Client: Which surface of the target does the binder cover? The target is 8-oxo-dGTP diphosphatase from bacteria, an enzyme that breaks down an oxidised nucleotide, and the binder is a nanobody. Numbering simply runs along each chain, not by an antibody scheme.
Target sequence: MIYKKIPKDFSPKFQVVSCYLEYQGTLLFLHRPEHKSQGGKWGMPAGKVEAGETTEEALVREIKEEAGVEINKNKLHYLDKIAVRHSEYDFIYHMYKIELNEIPKIKINPAEHQDYKWATPQDALSLDLVTDLDECIKMYH
Starting binder sequence: EVQLVESGGGLVQAGESLRLSCAASGSTSRIYEMGWYRQPPGKQREGVAAILFMGITVYAESVKGRFAISKANAKNTVYLQMNSLRPEDTAVYYCKVETSSGVYWGQGTQVTVSS

Computed backbone of the complex, before any changes:
Amino acid sequence: MIYKKIPKDFSPKFQVVSCYLEYQGTLLFLHRPEHKSQGGKWGMPAGKVEAGETTEEALVREIKEEAGVEINKNKLHYLDKIAVRHSEYDFIYHMYKIELNEIPKIKINPAEHQDYKWATPQDALSLDLVTDLDECIKMYH
Amino acid sequence: EVQLVESGGGLVQAGESLRLSCAASGSTSRIYEMGWYRQPPGKQREGVAAILFMGITVYAESVKGRFAISKANAKNTVYLQMNSLRPEDTAVYYCKVETSSGVYWGQGTQVTVSS
């Protein structure tokens, strides 16, 4: 089950953060390696929040790890959150964006991704996206 | 109505691999979750792995690093790759699909891991 409003009895086991990095109307997409979960699909910088981190701190870490980009967490804009209920694995999915003034130099981690691409929201809908990302793009862009 | 067709179970020796598949058909409803549960002999059904919102995968602690869940979106098919199988993985494995119209279960496929 997914919820836009957090149920009162919701007790999440973990949190996930994701971020739309935007430059001049395009978004950053990362190409998952073929051998991993959702292999060969395109997604955005995302990851689990670790113990002792805020959601923004987790995003700074994940974006640097996955794309080699250092961002100022004070420039992050919070878009929305979705509560996801699964028997043992309830979690909250946080969505952010950041508008970049300069195109960053992308340095992907080949252990985690095989390529990257800047694409407009419309062009991105033609990519083989990870589950639900097409609907999220339509909703927020 | 969603119909689920499971396959890939069988008898294997410890340390070997199996790949389960589950094809979902007959629904126009939005799929929120596809996953695998198992019922070991004499025990209650327990979660194994699932693909959730935004493709987030979750795994039972006992199978992390050995099992991998994946989905072929064009086929509405979920797979469970089971590596380094142990006798404790012996169970009936069930596919689960959650949609906007309801929760659906497969009939189950037996996996037996001999020592």
């Amino acid at each position: 089950m997914i919820y836009k409003k957090i149920p009162k009895d919701f007790s999440p086991k973990f949190q996930v953060v994701s971020c739309y990095l935007e430059y001049q109307g395009t978004l950053l997409f990362l190409h998952r390696p073929e051998h991993k979960s959702q292999g060969g699909k395109w997604g955005m910088p995302a990851g689990k929040v670790e113990a002792g981190e805020t959601t923004e701190e987790a995003l700074v870490r994940e974006i640097k790890e996955e794309a080699g980009v250092e961002i100022n967490k004070n420039k992050l804009h919070y878009l929305d959150k979705i509560a996801v209920r699964h028997s043992e694995y309830d979690f909250i999915y946080h969505m952010y964006k950041i508008e970049l003034n300069e195109i960053p130099k992308i340095k992907i981690n080949p252990a985690e991704h095989q390529d990257y691409k800047w694409a407009t929201p419309q062009d991105a809908l033609s990519l083989d996206l990870v589950t639900d990302l097409d609907e999220c793009i339509k909703m927020y862009h | 109505e969603v119909q689920l067709v499971e396959s890939g179970g069988g008898l294997v020796q410890a340390g070997e691999s199996l790949r389960l598949s589950c094809a979902a058909s007959g629904s126009t409803s939005r799929i929120y979750e596809m996953g695998w549960y198992r019922q070991p002999p004499g025990k209650q059904r327990e979660g194994v792995a699932a693909i959730l919102f935004m493709g987030i995968t979750v795994y039972a602690e006992s199978v992390k690093g050995r099992f991998a869940i994946s989905k072929a979106n064009a086929k509405n098919t979920v797979y469970l790759q089971m590596n380094s199988l142990r006798p404790e993985d012996t169970a009936v494995y069930y596919c689960k699909v959650e949609t906007s119209s309801g929760v659906y279960w497969g009939q189950g496929t037996q996996v037996t891991v001999s020592s």

Consultant: It covers a largely apolar patch, with target residues I2, F14, V16, I82, V84, F91 and Y93 at its heart. Beside it lie H86 and Y89, and along one edge run the acids D132, D134 and E135. The binder's CDR2 sits over the apolar part, its R30 in CDR1 faces the acids, and its E98 in CDR3 reaches M1. Every structure and every effect on binding discussed here comes from a prediction model's scoring of the interface, not from measurement.

Client: The first trial changes three CDR2 residues at once: L52I, M54T and G55T. L52 packs against the target's H86 and F91. M54 lies on Y93, D132 and L133, and its backbone hydrogen-bonds to D132. G55 only grazes Q38 and T131. Does this set favour binding or disfavour it?

Consultant: It is predicted to disfavour it strongly, so the starting design remains the incumbent. The model settles on no dependable placement, which leaves no new contacts to read. One plausible factor is M54T, which swaps a long apolar side chain for a short polar one, but the three substitutions can't be separated.

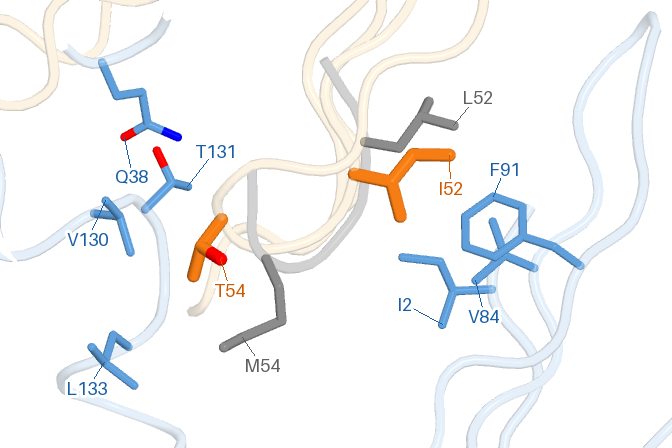
Close-up of M54T and L52I near target residues I2, Q38, V84, F91, V130, T131 and L133, with old side chains gray, new ones orange and the target's residues blue. Dashes in these pictures mark polar contacts in a single prediction; only those that persist from model to model count as bonds in the text.

Client: The next trial is also in CDR2: F53R, G55Y and I56L. F53 is buried among I2, I82, V84, Y93, D132 and C136 of the target, G55 grazes Q38 and T131, and I56 packs on V16, F91 and Y93. How would you classify this variant: affinity-enhancing, affinity-reducing or neutral?

Consultant: Affinity-reducing by prediction, and by a large margin; the incumbent stands. Again the modelled complex is too uncertain to give contacts. F53R puts a charge where an aromatic ring met mostly apolar residues, which probably hurts, though its two companions may share the blame.

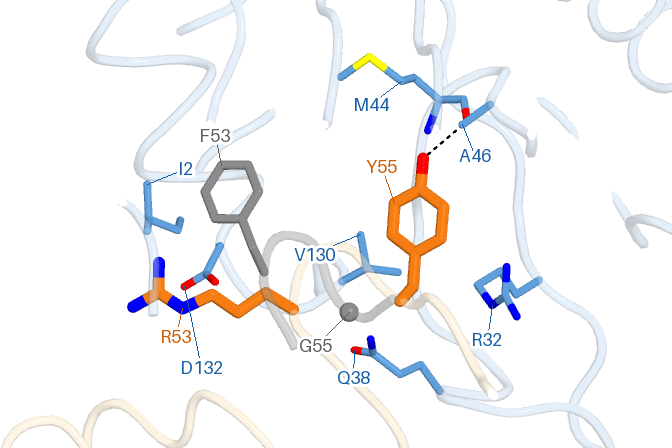
Close-up of F53R and G55Y, with target residues I2, R32, Q38, M44, A46, V130 and D132.

Client: Now a single substitution in CDR1, E33G. E33 hydrogen-bonds to the target's H86 and packs against it. Does the variant lose affinity?

Consultant: No, it is predicted to gain affinity, and E33G is carried into the new incumbent. G33 itself has no steady contact with the target. Instead, the binder's E98 now hydrogen-bonds to H86 as well as M1, N73 bonds to T131, and I56 reaches F14. R30 loses its contact with E135, and Y37 its bond to H86. Perhaps two acids, E33 and E98, were crowding the same spot, and removing one relieves their repulsion.

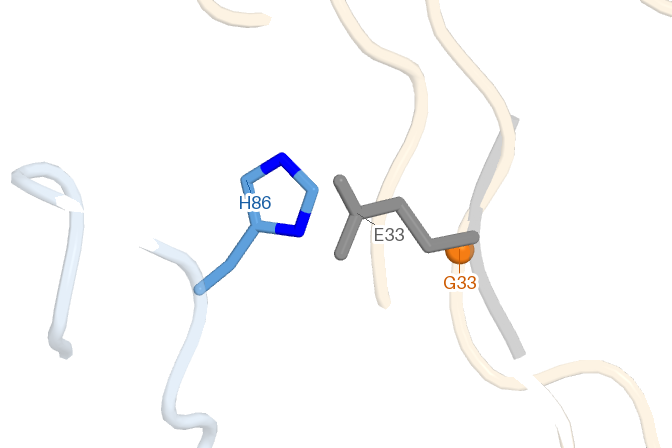
Close-up of E33G, with target residue H86.

Client: Back to CDR2 for M54L. In the incumbent, M54 packs on the target's Y93, D132, L133 and C136, with its backbone bonded to D132. If M54L went in, would the complex be more or less stable?

Consultant: Less stable, the model expects, though not drastically; M54 stays. L54 keeps Y93, D132 and L133, and its backbone bonds to Q38 as well as D132. R30 also regains E135. But C136 is lost, and F53 and I56 both let go of Y93. Leucine is apolar too, so the difference may lie in its shorter, branched shape.

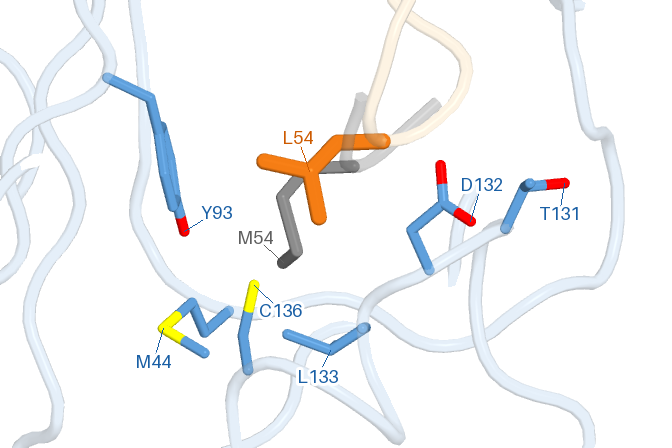
Close-up of M54L, with target residues M44, Y93, T131, D132, L133 and C136.

Client: At the far end of CDR2, V58 packs on the target's F14 and Y89. Would V58Y compromise the binder's hold?

Consultant: Yes, it likely does, according to the prediction, so V58 is retained. Y58 still packs on Y89 but no longer on F14. Elsewhere A50 loses H86, while F53 and M54 lose C136. The larger ring may unsettle its neighbours in this version of the binder.

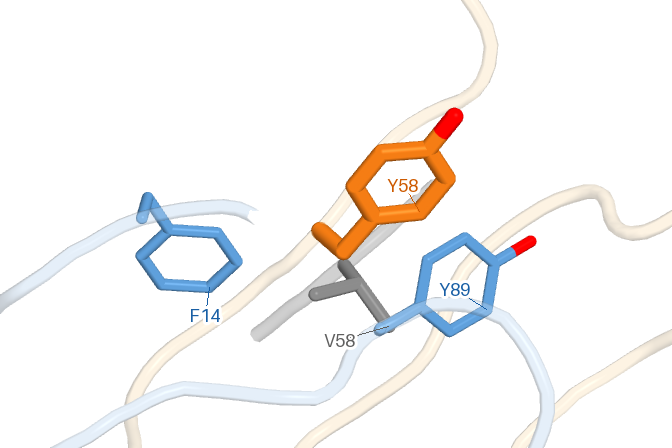
Close-up of V58Y, with target residues F14 and Y89.

Client: T28S is a small change in CDR1, where T28 has no steady contact with the target. How would you characterise its impact on the bound state?

Consultant: The bound state is predicted to be essentially unaltered, and T28 is kept. S28 makes no steady contact either. Losing one methyl group away from the interface would be expected to matter little.

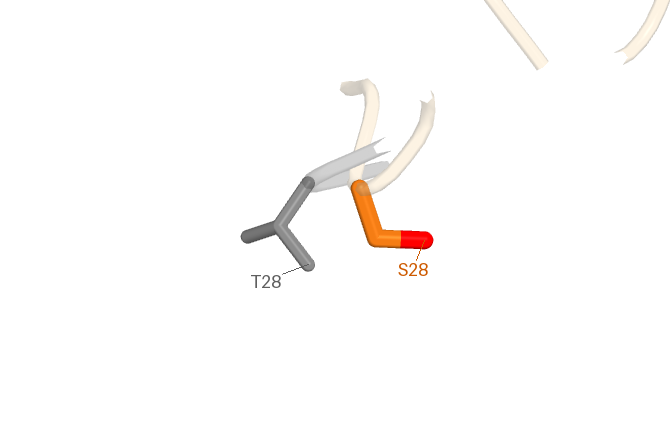
Close-up of T28S, with no target residue close enough to be drawn.

Client: The next trial returns glutamate to CDR1 and alters CDR3: G33E, K96N and E98P. G33 touches nothing steadily, K96 grazes H86 and S87 of the target, and E98 hydrogen-bonds to H86 and the backbone of M1. Does the set favour binding or disfavour it?

Consultant: The model says it favours it, so all three are carried forward. E33 now bonds to both H86 and the backbone of M1, taking over E98's role. P98 only brushes H86, and N96 has no steady contact. R30 gains salt bridges with D134 and E135, while F53 and M54 lose C136. This fits the earlier suggestion that one acid here serves better than two, though the share due to K96N is unknown.

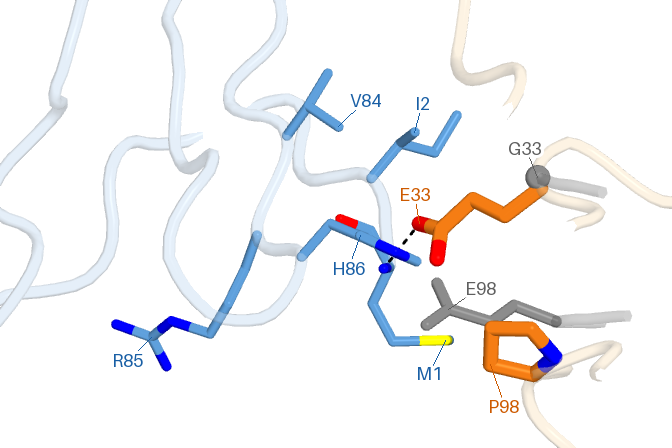
Close-up of G33E and E98P, with target residues M1, I2, V84, R85 and H86.

Client: L52P comes next, alone. L52 still packs on the target's H86 and F91. Is the variant affinity-enhancing, affinity-reducing or neutral?

Consultant: Affinity-reducing, and severely so in the prediction; L52 remains. No trustworthy arrangement emerges from which to read P52's contacts. Proline is more rigid than leucine and restricts the backbone, which may disturb CDR2 as well as trimming the apolar contact.

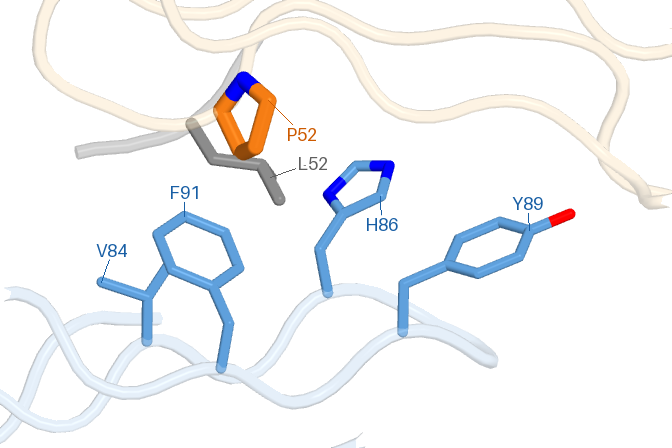
Close-up of L52P, with target residues V84, H86, Y89 and F91.

Client: Another trial combines A50I and G55P in CDR2 with T99N in CDR3. A50 packs on the target's H86, G55 skims S37, Q38 and T131, and T99 skims M1. Does this variant lose affinity?

Consultant: Yes, a large loss is predicted, and the incumbent is unchanged. The model can't place the variant with any assurance. Replacing flexible glycine with rigid proline is a likely problem, but the extra bulk of I50 could be another, and nothing here isolates either.

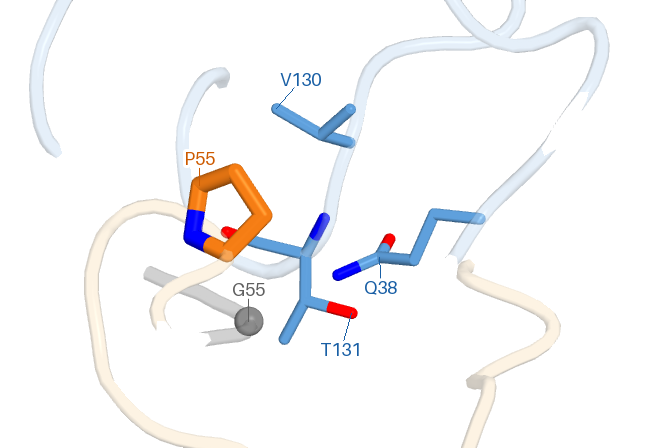
Close-up of G55P, with target residues Q38, V130 and T131.

Client: Consider R30Y in CDR1 together with L52F and I56P in CDR2. R30 forms salt bridges with the target's D132, D134 and E135. L52 packs on H86 and F91, and I56 on F14, V16 and F91. Would the complex be more or less stable?

Consultant: Much less stable, by prediction, so none of the three is adopted. The new side chains have no reliably modelled position. R30Y removes the positive charge facing three acids, a plausible cost, but the two CDR2 changes prevent a firm attribution.

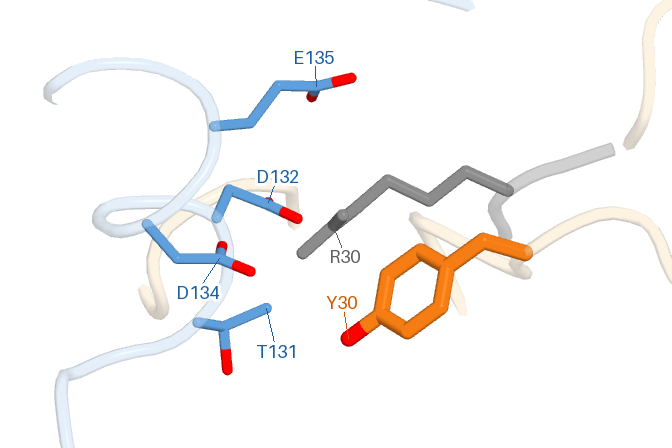
Close-up of R30Y, the variant laid onto the earlier design's pose, with target residues T131, D132, D134 and E135.

Client: Now F53Y, T57E and V58Y, all in CDR2. F53 packs on I2, I82, V84, Y93 and D132 of the target, T57 grazes S37, and V58 packs on Y89. Would this set compromise the hold?

Consultant: Unlikely; the hold is predicted to tighten, and all three substitutions join the incumbent. Y53 keeps every contact F53 had. E57 hydrogen-bonds to S37 through its side chain and to Y89 through its backbone, and Y58 packs on H86 and Y89. M54 recovers C136, while A50 loses H86 and Y37 loses a bond to S87. The added polar contact at S37 may help. V58Y was unfavourable alone in an earlier background, so its benefit here may depend on its surroundings.

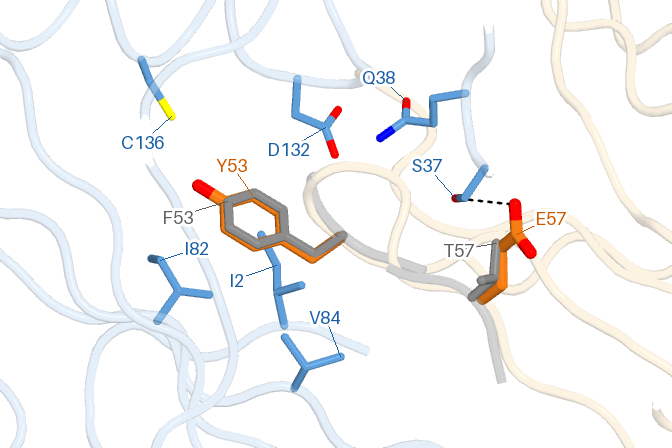
Close-up of F53Y and T57E, with target residues I2, S37, Q38, I82, V84, D132 and C136.

Client: L52 now packs on the target's H86, Y89 and F91. How does L52N affect the bound state?

Consultant: The bound state is strongly destabilised in the prediction, and L52 stays. N52 can't be located confidently. Its polar amide is probably a poor substitute for an apolar side chain beside these aromatic residues.

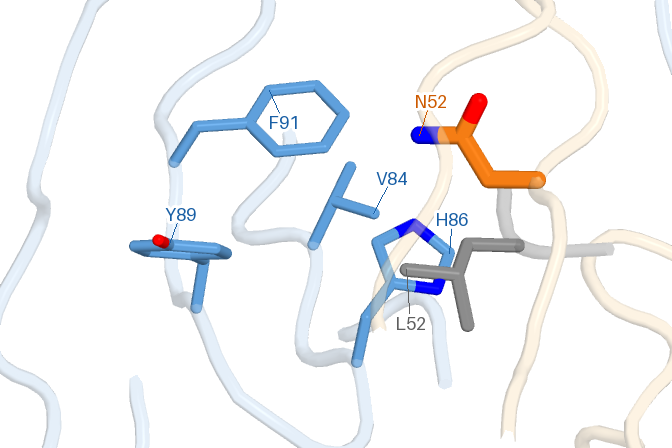
Close-up of L52N, with target residues V84, H86, Y89 and F91.

Client: G55F is tried alone too. G55 only skims the target's S37, Q38 and T131. Does the substitution favour binding or disfavour it?

Consultant: It strongly disfavours it, the model predicts, so G55 is retained. The complex is left without a credible pose. Glycine has no side chain, and a bulky ring may simply not fit so close to the target.

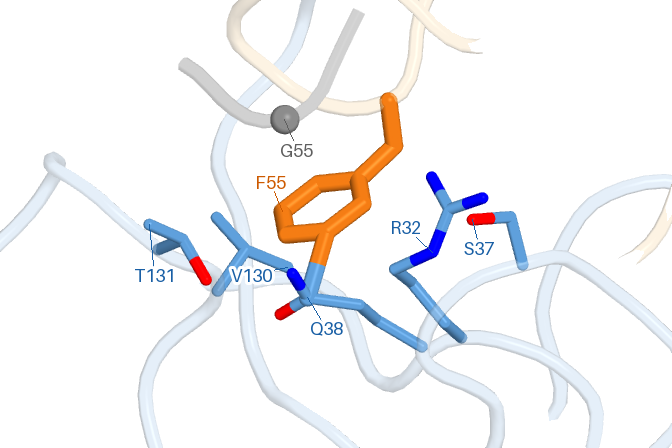
Close-up of G55F, with target residues R32, S37, Q38, V130 and T131.

Client: L52V is a gentler change, keeping an apolar side chain where L52 meets H86, Y89 and F91. Affinity-enhancing, affinity-reducing or neutral?

Consultant: Affinity-reducing, again with a large predicted drop; L52 holds its place. V52 packs on V84 and F91 but loses H86 and Y89. Around it, M54 loses C136, I56 loses F14, and E57 no longer packs on S37. Valine is shorter than leucine, which probably leaves the space less well filled.

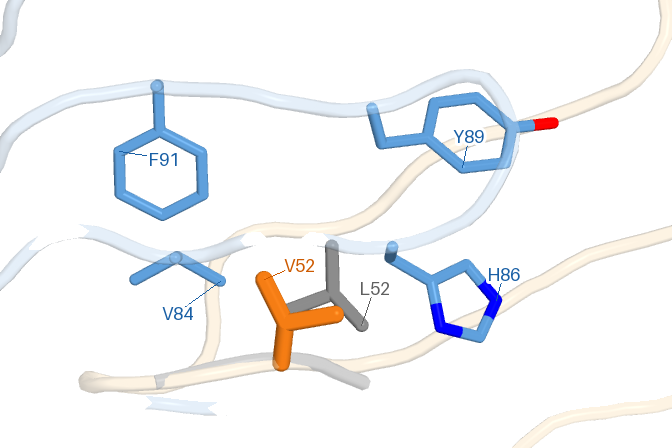
Close-up of L52V, with target residues V84, H86, Y89 and F91.

Client: Next, R30V in CDR1 with Y53L and I56V in CDR2. R30 has salt bridges to the target's D132 and D134 and packs on E135. Y53 sits among I2, I82, V84, Y93 and D132, and I56 packs on F14 and F91. Does the variant lose affinity?

Consultant: Yes, heavily, according to the prediction, and the incumbent is kept. No contacts can be assigned with confidence. The set removes both a charge facing acids and an aromatic ring, either of which could matter; the trial can't say which dominates.

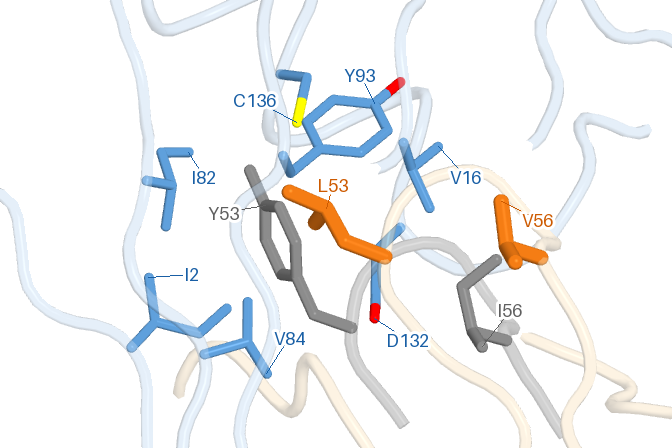
Close-up of Y53L and I56V, with target residues I2, V16, I82, V84, Y93, D132 and C136.

Client: Then R30S and Y32D in CDR1 with P98L in CDR3. R30 has the same acidic partners. Y32 packs on the target's I2, D132 and E135 and hydrogen-bonds to E135, while P98 grazes M1. Would the complex be more or less stable?

Consultant: Far less stable, the model predicts, and the incumbent stands. The variant's placement is unresolved. R30S removes a positive charge and Y32D adds a negative one near target acids, so repulsion is a reasonable suspicion, with P98L's part unknown.

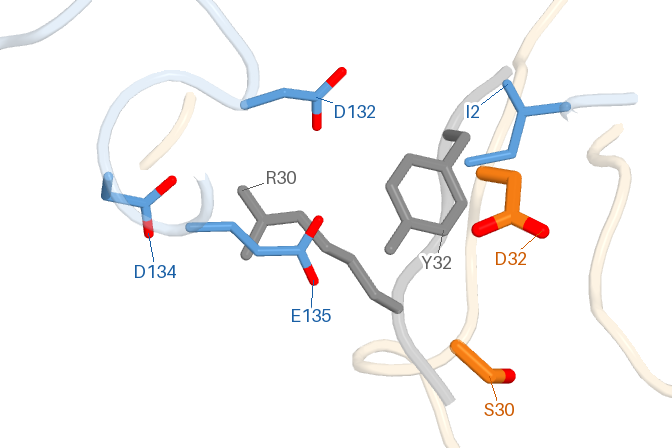
Close-up of Y32D and R30S, the variant laid onto the earlier design's pose, with target residues I2, D132, D134 and E135.

Client: Which design is best overall, then?

Consultant: The one carrying F53Y, T57E, V58Y, K96N and E98P, with E33 as it was at the start. Its predicted binding is far better than the starting design's, though whether it really binds is unknown.
Final binder sequence: EVQLVESGGGLVQAGESLRLSCAASGSTSRIYEMGWYRQPPGKQREGVAAILYMGIEYYAESVKGRFAISKANAKNTVYLQMNSLRPEDTAVYYCNVPTSSGVYWGQGTQVTVSS

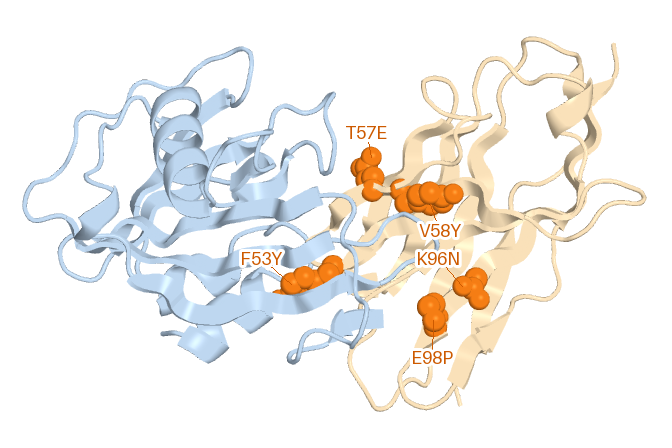
The whole final complex, target pale blue and binder pale orange, with side chains that differ from the start shown as orange spheres.

Client: What does this target want from a binder?

Consultant: The predictions favour leucine at position 52 most clearly: proline, asparagine and even valine each fare far worse alone. Beside it, position 53 suits an aromatic side chain, phenylalanine or tyrosine, over the target's I2, I82, V84 and Y93. Arginine and leucine there appear only in failing combinations. Methionine is preferred to leucine at 54, and glycine at 55, where phenylalanine alone is very costly. I56 is best left in place, though its replacements were never tested singly.

At the acidic edge, the predictions favour a positive charge at position 30, facing D132 and D134, and the tyrosine at 32; evidence for both comes from grouped substitutions. Near H86 and M1, one glutamate, at 33 with proline at 98, seems better than acids at both positions. Glutamate at 57 can reach S37, and tyrosine at 58 is acceptable in that company but not in the earlier background.

What to avoid, then, is polar or shortened side chains at 52, bulk at 55, and probably extra negative charge facing the target's acids.